# Side-chain swaps in a minibinder against a pentapeptide repeat protein

The surface that this binder covers, on a pentapeptide repeat-containing protein from Alphaproteobacteria, consists mostly of loops and neighbouring strands. It offers a basic patch, exposed aromatic rings and several acidic side chains.

Target sequence: DEYCVWKACDFSDAFLSECDLSKNRFIKCRGFMLLLKDCNLSETEVDLEVHRSTNARHIIGGISCYRTRFLEANFTGQDLEGSTFEFCDVRGANFNKCNLTSVKFVGSNLNGASIRNASLVCTNLAHSEIEELDLTQADALSDLMISAEQRDYVLKCFRVTVLNP

Starting binder, 67 residues: MEISEEEFDAILQMFADGEPSSKEEAREELLKALGYALRSGDDLDISIVKFLAKSYGVSFEELEAEQ

The two are predicted to dock like this:
Amino acid sequence: DEYCVWKACDFSDAFLSECDLSKNRFIKCRGFMLLLKDCNLSETEVDLEVHRSTNARHIIGGISCYRTRFLEANFTGQDLEGSTFEFCDVRGANFNKCNLTSVKFVGSNLNGASIRNASLVCTNLAHSEIEELDLTQADALSDLMISAEQRDYVLKCFRVTVLNP
Amino acid sequence: MEISEEEFDAILQMFADGEPSSKEEAREELLKALGYALRSGDDLDISIVKFLAKSYGVSFEELEAEQ
């Protein structure tokens, strides 16, 4: 029941399993290649550096999340490029201003999530629940990946009418 | 019925990899997965099976009835 504030902590390459971190705040933490399985991060505030940059190079890391709850989690402004959220509950999560390039949300529930001014370039939404996700909020959607059953919803978001032959 | 958590994880990984190629294959795997999810009592596990069933055109109510 204790809600922690984690300041400047390094979770890089960590594997967290079955942890209840709900309502915790992560402030200026590092999480390069953090793996979460069966965790609860609902209502968290997330400020994680998930990549590594030196003067000579930039290394894409991301976080990998599996069967983890992020109900109403706050990711505002995060660079999550290359991260995965497989079979996660992300309902109501705030992804505003996020870089979600190449992020996978396979099997996840995105209903009620916010993506205002986020980039969803090469983002994979296949087999996820998106019927309450407003795709028009995004700044970019180039190469968005969906599964076939999501087609009609995506067309409807952009007010595309499909005529019968 | 009676699969382990490790087997449940393996089923989910199959779906993440896009491996069930037909509704019938998906149904067989989801029937097993639902058995596990109901025993675990974790509403996320149940919701996952519901989402996958919907995604593959498999009736969740029929899966429930066969438990």

Every structure and outcome here is a prediction, and none rests on a binding measurement.

At the outset, acidic residues from the binder's helix 1, helix 3 and a loop meet the target's Lys37, Arg67 and Arg69. The binder's Leu12, Ala16, Ile48 and Leu52 gather around target Phe87, and helix 3 continues toward target His127 and Glu129. Each step modifies the template, meaning the best design up to that point, and is compared with it.

## Step 1: p.Glu5Lys + p.Leu44Phe

With p.Glu5Lys + p.Leu44Phe, predicted binding is weaker, so neither swap is kept. In helix 1, Glu5 pairs with target Arg67 but lies near the acidic Asp38. Lys5 reverses this, bridging to target Glu18 and Asp38 while facing Arg67's like charge. In helix 3, Phe44 keeps leucine's contacts with target Arg67 and Arg69 and adds Cys88 and Asp89, but binder Asp43 loses its bridge to Arg69. Either swap could be responsible.

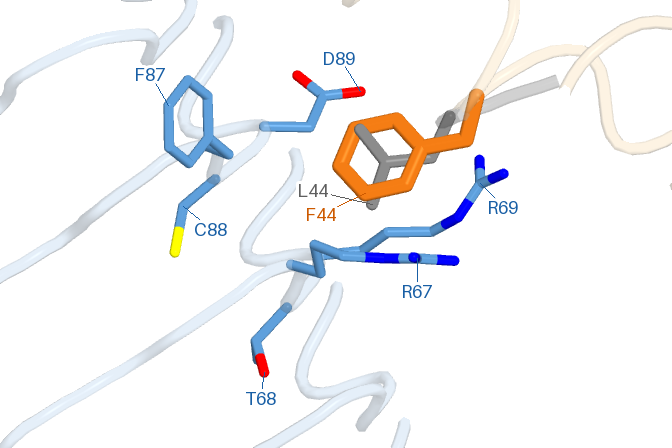
Close-up of p.Leu44Phe, with the old side chain gray, the new one orange and target residues, including Arg67, Arg69, Cys88 and Asp89, blue. Here and below, any dashes link polar atoms that lie close in one sampled model; the discussion ignores those that don't recur across predictions.

## Step 2: p.Gln13Arg

The swap p.Gln13Arg is predicted to be helpful and enters the template. Gln13, in helix 1, only grazes target Glu86, whereas arginine forms a salt bridge with it. Greater reach and a positive charge probably let the binder use an acid it had largely missed.

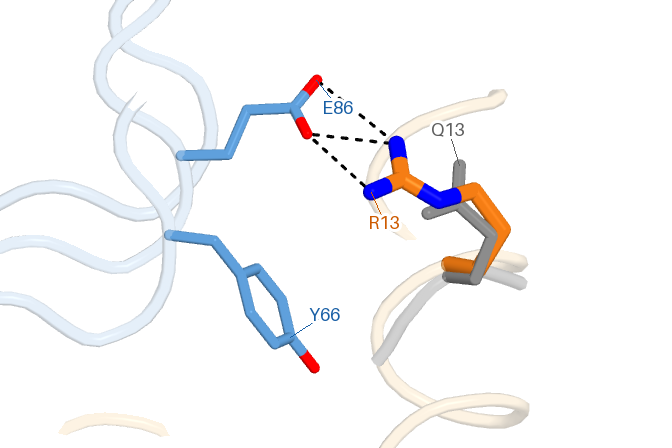
Close-up of p.Gln13Arg with target Tyr66 and Glu86.

## Step 3: p.Arg13Gly + p.Phe15Ile

Together, p.Arg13Gly + p.Phe15Ile are expected to hurt and are dropped. Phe15 hardly reaches target Phe87 and Val106, while Ile15 rests against His127, and binder Lys54 gains a bridge to target Glu129. Gly13, however, gives up the bridge to target Glu86. That loss and glycine's poor helix propensity are plausible causes, though the two swaps are not separated.

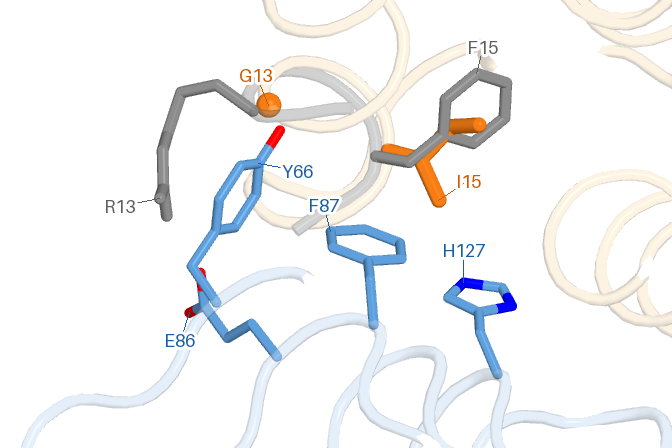
Close-up of p.Arg13Gly + p.Phe15Ile with target Glu86, Phe87 and His127.

## Step 4: p.Asp9Phe

Predicted binding is much weaker with p.Asp9Phe, so aspartate stays. From helix 1, Asp9 bridges to target Lys37 and Arg67 and hydrogen-bonds to Tyr66. Phenylalanine merely leans on the basic side chains, and binder Leu12 loses contact with Tyr66. Binder Lys54 again gains its bridge, but this apparently cannot replace the polar network of a carboxylate.

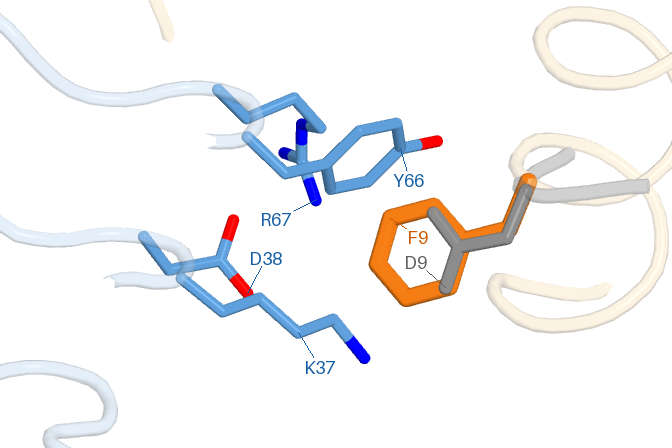
Close-up of p.Asp9Phe with target Lys37, Tyr66 and Arg67.

## Step 5: p.Leu52Phe

In helix 3, p.Leu52Phe is predicted to be harmful and is set aside. Both side chains touch target Phe87, so the differences lie elsewhere. Binder Ser55 loses its hydrogen bond to target Glu149, while binder Tyr56 and Leu12 part from target His127 and Tyr66, respectively. The larger ring may push its neighbours out of position.

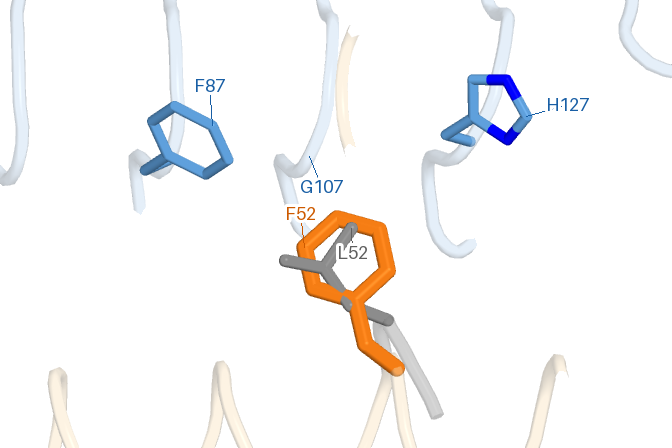
Close-up of p.Leu52Phe with target Phe87, Gly107 and His127.

## Step 6: p.Met14Lys + p.Pro20Val

With p.Met14Lys + p.Pro20Val, predicted binding is stronger, and both swaps join the template. Neither position 14 in helix 1 nor position 20 in a loop holds a lasting target contact, before or after. Binder Lys54 gains its bridge to target Glu129, but that also happens in rejected designs. The contacts leave this result unexplained.

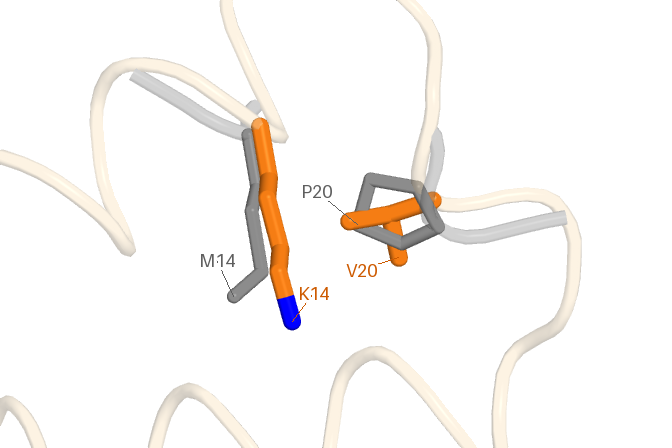
Close-up of p.Met14Lys + p.Pro20Val, with no target residue near enough to draw.

## Step 7: p.Ile48Trp

The swap p.Ile48Trp is expected to hurt badly and is discarded. Ile48, in helix 3, sits against target Phe87. The tryptophan variant cannot be placed reliably on the target, so its contacts are unknown. A closely fitted site may be unable to accept such a different shape.

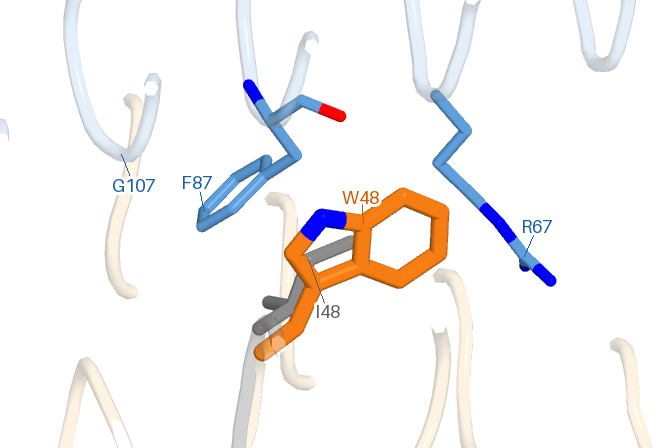
Close-up of p.Ile48Trp with target Arg67, Phe87 and Gly107.

## Step 8: p.Leu44Asp + p.Ile48Phe

Combining p.Leu44Asp + p.Ile48Phe makes predicted binding far weaker, and the template stands. Asp44 trades leucine's packing for a salt bridge to target Arg69, while Phe48 touches target Arg67 as well as Phe87. Binder Glu5, Phe8 and Leu12 all lose their interactions with Arg67, and binder Ala16 and Asp17 approach target Glu86, with Asp17 bridging to Lys104. This suggests that changes in helix 3 can unseat helix 1.

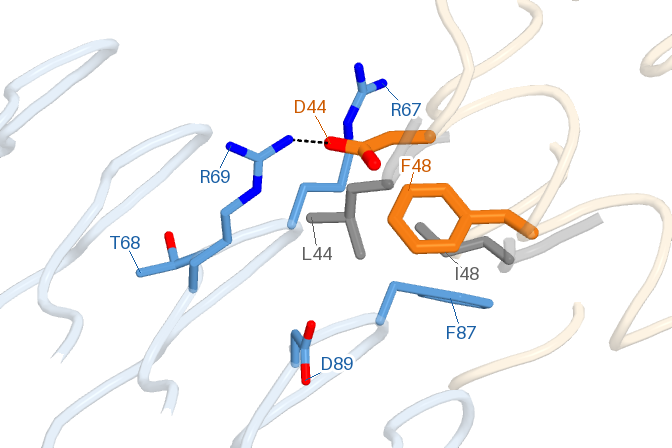
Close-up of p.Leu44Asp + p.Ile48Phe with target Arg67, Arg69 and Phe87.

## Step 9: p.Ala16Leu

In helix 1, p.Ala16Leu is predicted to be very harmful, so alanine remains. Ala16 touches target Phe87, and leucine extends to Glu86 and Val106 too. Yet binder Leu12 leaves target Tyr66, binder Tyr56 loses a hydrogen bond to target His127, and binder Glu5 nears the like-charged target Glu18. The added bulk probably disturbs the wider fit.

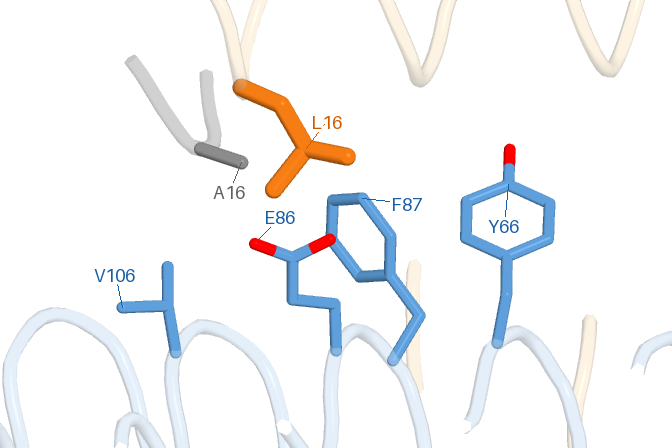
Close-up of p.Ala16Leu with target Glu86, Phe87 and Val106.

## Step 10: p.Asp9Gly + p.Asp45Asn

Predicted binding is much weaker after p.Asp9Gly + p.Asp45Asn, and both are dropped. Gly9 loses the bridges to target Lys37 and Arg67 and only brushes Tyr66. Asn45, in helix 3, replaces its own Arg67 bridge with a glancing contact. The individual costs are unknown, but removing negative charge opposite the basic patch is a likely cause.

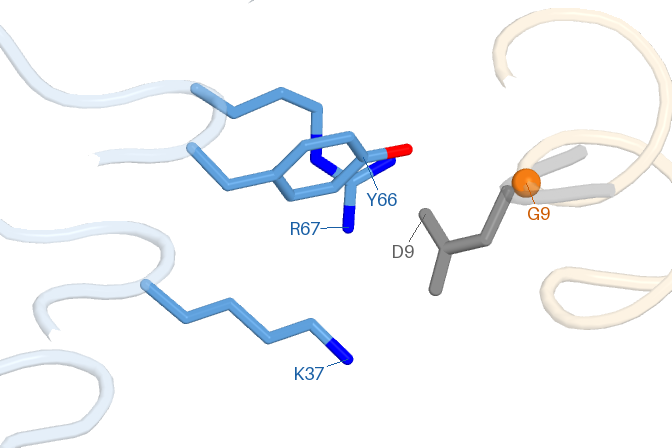
Close-up of p.Asp9Gly with target Lys37, Tyr66 and Arg67.

## Step 11: p.Glu2Ile

The swap p.Glu2Ile is predicted to be harmless but brings no clear gain, so the template keeps Glu2. Neither side chain settles against the target from this N-terminal loop, which may be why so large a chemical change matters so little.

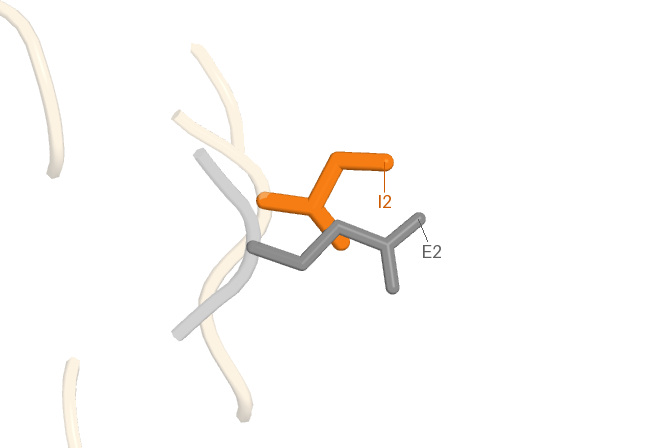
Close-up of p.Glu2Ile, with no target residue near enough to draw.

## Step 12: p.Leu44Ile + p.Ile48Leu

The pair p.Leu44Ile + p.Ile48Leu is expected to hurt severely and is not adopted. In the template, Leu44 lies against target Arg67 and Arg69, and Ile48 against Phe87. The variant has no dependable binding arrangement to compare. Because these residues are isomers, the result points to branching and shape more than size.

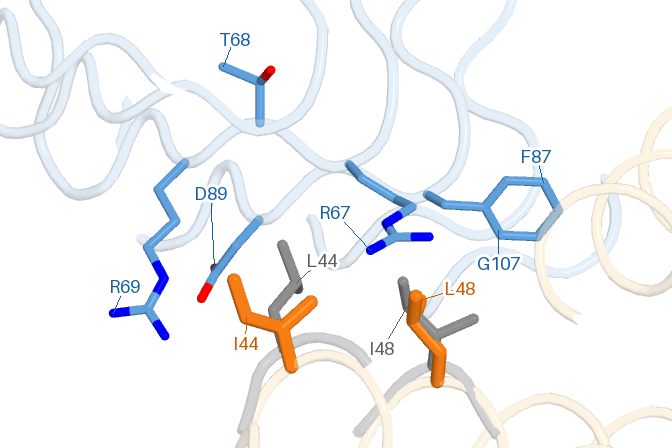
Close-up of p.Leu44Ile + p.Ile48Leu with target Arg67, Arg69 and Phe87.

## Step 13: p.Glu5Tyr

With p.Glu5Tyr, predicted binding is far weaker, and glutamate stays. Tyrosine hydrogen-bonds to target Asp38 and Arg67 and rests on the latter, but the salt bridge to Arg67 is gone. Binder Asp9 loses its Arg67 bridge too, and binder Leu12 and Tyr56 also lose interactions. Charge alone may not explain the size of the penalty, since the Lys5 design in step 1 suffers less. The ring may also disrupt the surrounding network.

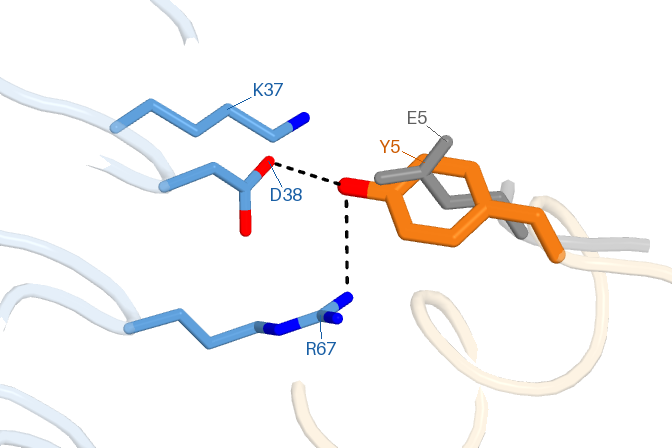
Close-up of p.Glu5Tyr with target Lys37, Asp38 and Arg67.

## Step 14: p.Leu44Glu

On its own, p.Leu44Glu is predicted to be very harmful and is rejected. Leucine lies against target Arg67 and Arg69, whereas glutamate just skims Arg69. Binder Leu12 loses contact with Arg67, and binder Asp42 and Lys54 lose their bridges to target Arg69 and Glu129. Arginines offer packing surface as well as charge, and here a well-shaped nonpolar partner seems to suit them better than another acid.

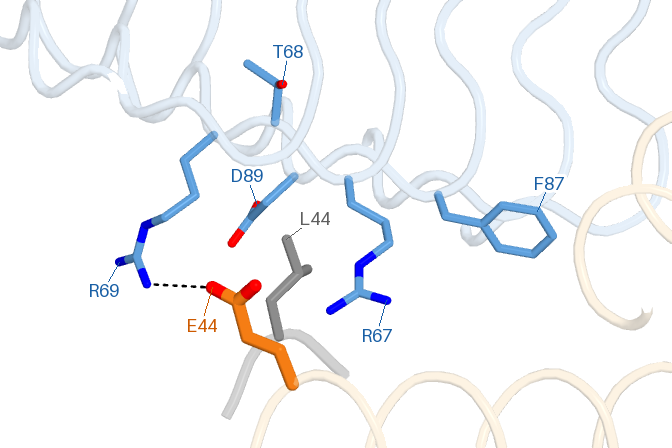
Close-up of p.Leu44Glu with target Arg67, Thr68 and Arg69.

## Step 15: p.Asp43Glu + p.Leu44Tyr

The swaps p.Asp43Glu + p.Leu44Tyr are expected to hurt greatly, leaving the template unchanged. Glu43 keeps aspartate's charge but loses its bridge to target Arg69. Tyr44 contacts target Arg67 and Asp89 and hydrogen-bonds to the backbone of Phe87 and Asp89. Helix 1 shows the same gains and losses as in step 8, suggesting that the new bonds come with a poorer overall fit.

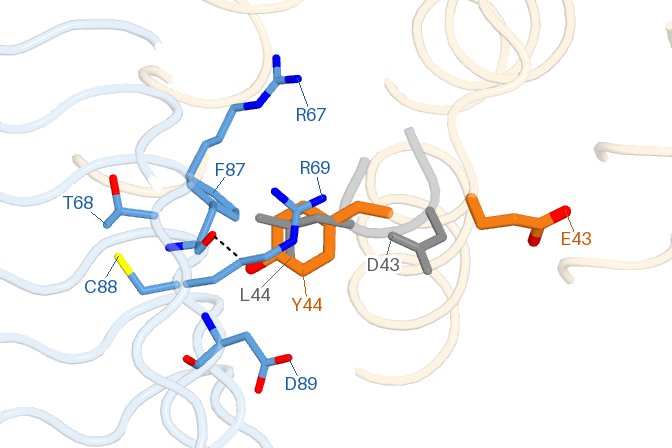
Close-up of p.Asp43Glu + p.Leu44Tyr with target Arg67, Arg69, Phe87 and Asp89.

## Step 16: p.Phe51Ile

Predicted binding is much stronger with p.Phe51Ile, which joins the template. Before the swap, Phe51 in helix 3 rests only on target Glu129. Isoleucine keeps that contact and adds Gly107, Asn109 and Ser128, while binder Leu44 now reaches target Asp89. The compact, branched side chain probably nestles into these loops better than a flat ring.

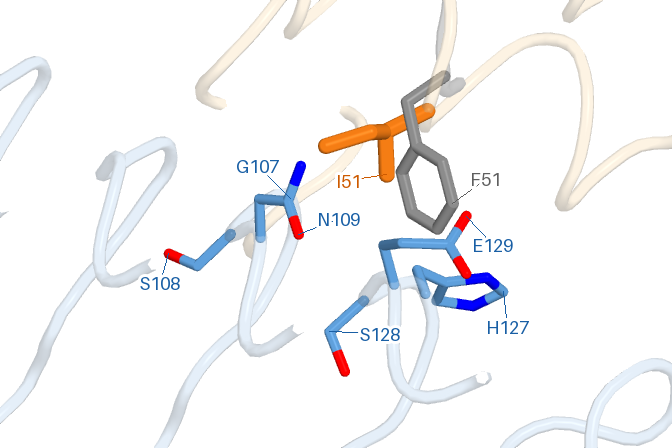
Close-up of p.Phe51Ile with target Gly107, Asn109, Ser128 and Glu129.

## Step 17: p.Ile48Leu

The swap p.Ile48Leu is predicted to be harmful, so isoleucine is retained. Leucine still meets target Phe87, but binder Leu44 loses its contact with target Asp89. Isoleucine's particular shape may help seat helix 3, a reading consistent with every replacement tried here.

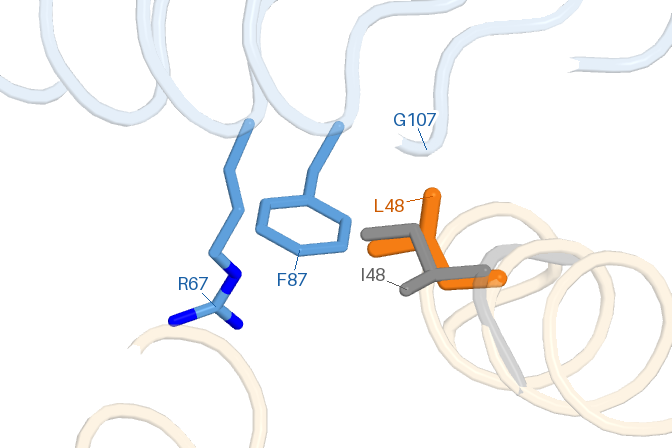
Close-up of p.Ile48Leu with target Arg67, Phe87 and Gly107.

## The resulting design

The best design carries p.Gln13Arg + p.Met14Lys + p.Pro20Val + p.Phe51Ile. Its predicted binding is much stronger than that of the starting binder, and its interface is modelled with confidence.

Final sequence: MEISEEEFDAILRKFADGEVSSKEEAREELLKALGYALRSGDDLDISIVKILAKSYGVSFEELEAEQ

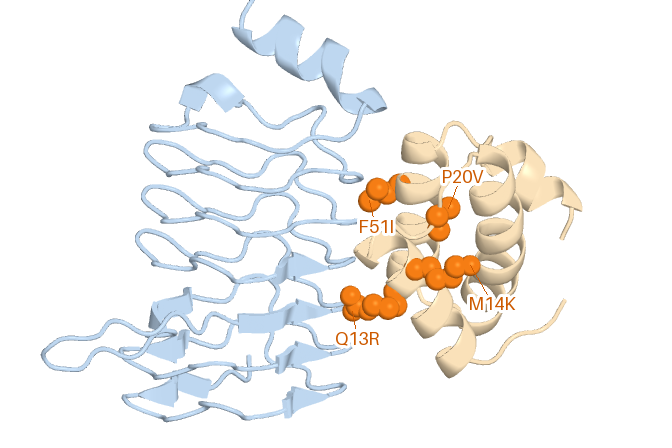
The whole final complex, with the target pale blue, the binder pale orange and the side chains that differ from the start as orange spheres.

## What this target wants from a binder

The predictions favor acids facing the target's basic patch: binder Asp9 at Lys37 and Arg67, Glu5 and Asp45 at Arg67, and Asp42 and Asp43 at Arg69. Among these charges, binder Phe8 and Leu44 supply nonpolar packing, and every design that replaces Leu44 fares worse.

Around target Phe87, they favor the binder's aliphatic cluster, with a small Ala16, a branched Ile48 and Leu52 alongside Leu12. Farther out, they favor a long positive side chain at binder position 13 for target Glu86, and a compact hydrophobe at 51 for the loops bearing target Gly107 and Ser128. Binder Lys54, Ser55 and Tyr56 complete the interface near target His127, Glu129, Glu131 and Glu149, although no swap tests them. Binder Lys14 and Val20 are supported only as a pair.

The predictions argue against extra bulk around target Phe87, against removing the binder's bridging acids, and against putting an acid or a ring at binder position 44. A swap that adds local contacts is often still expected to hurt when established contacts elsewhere give way.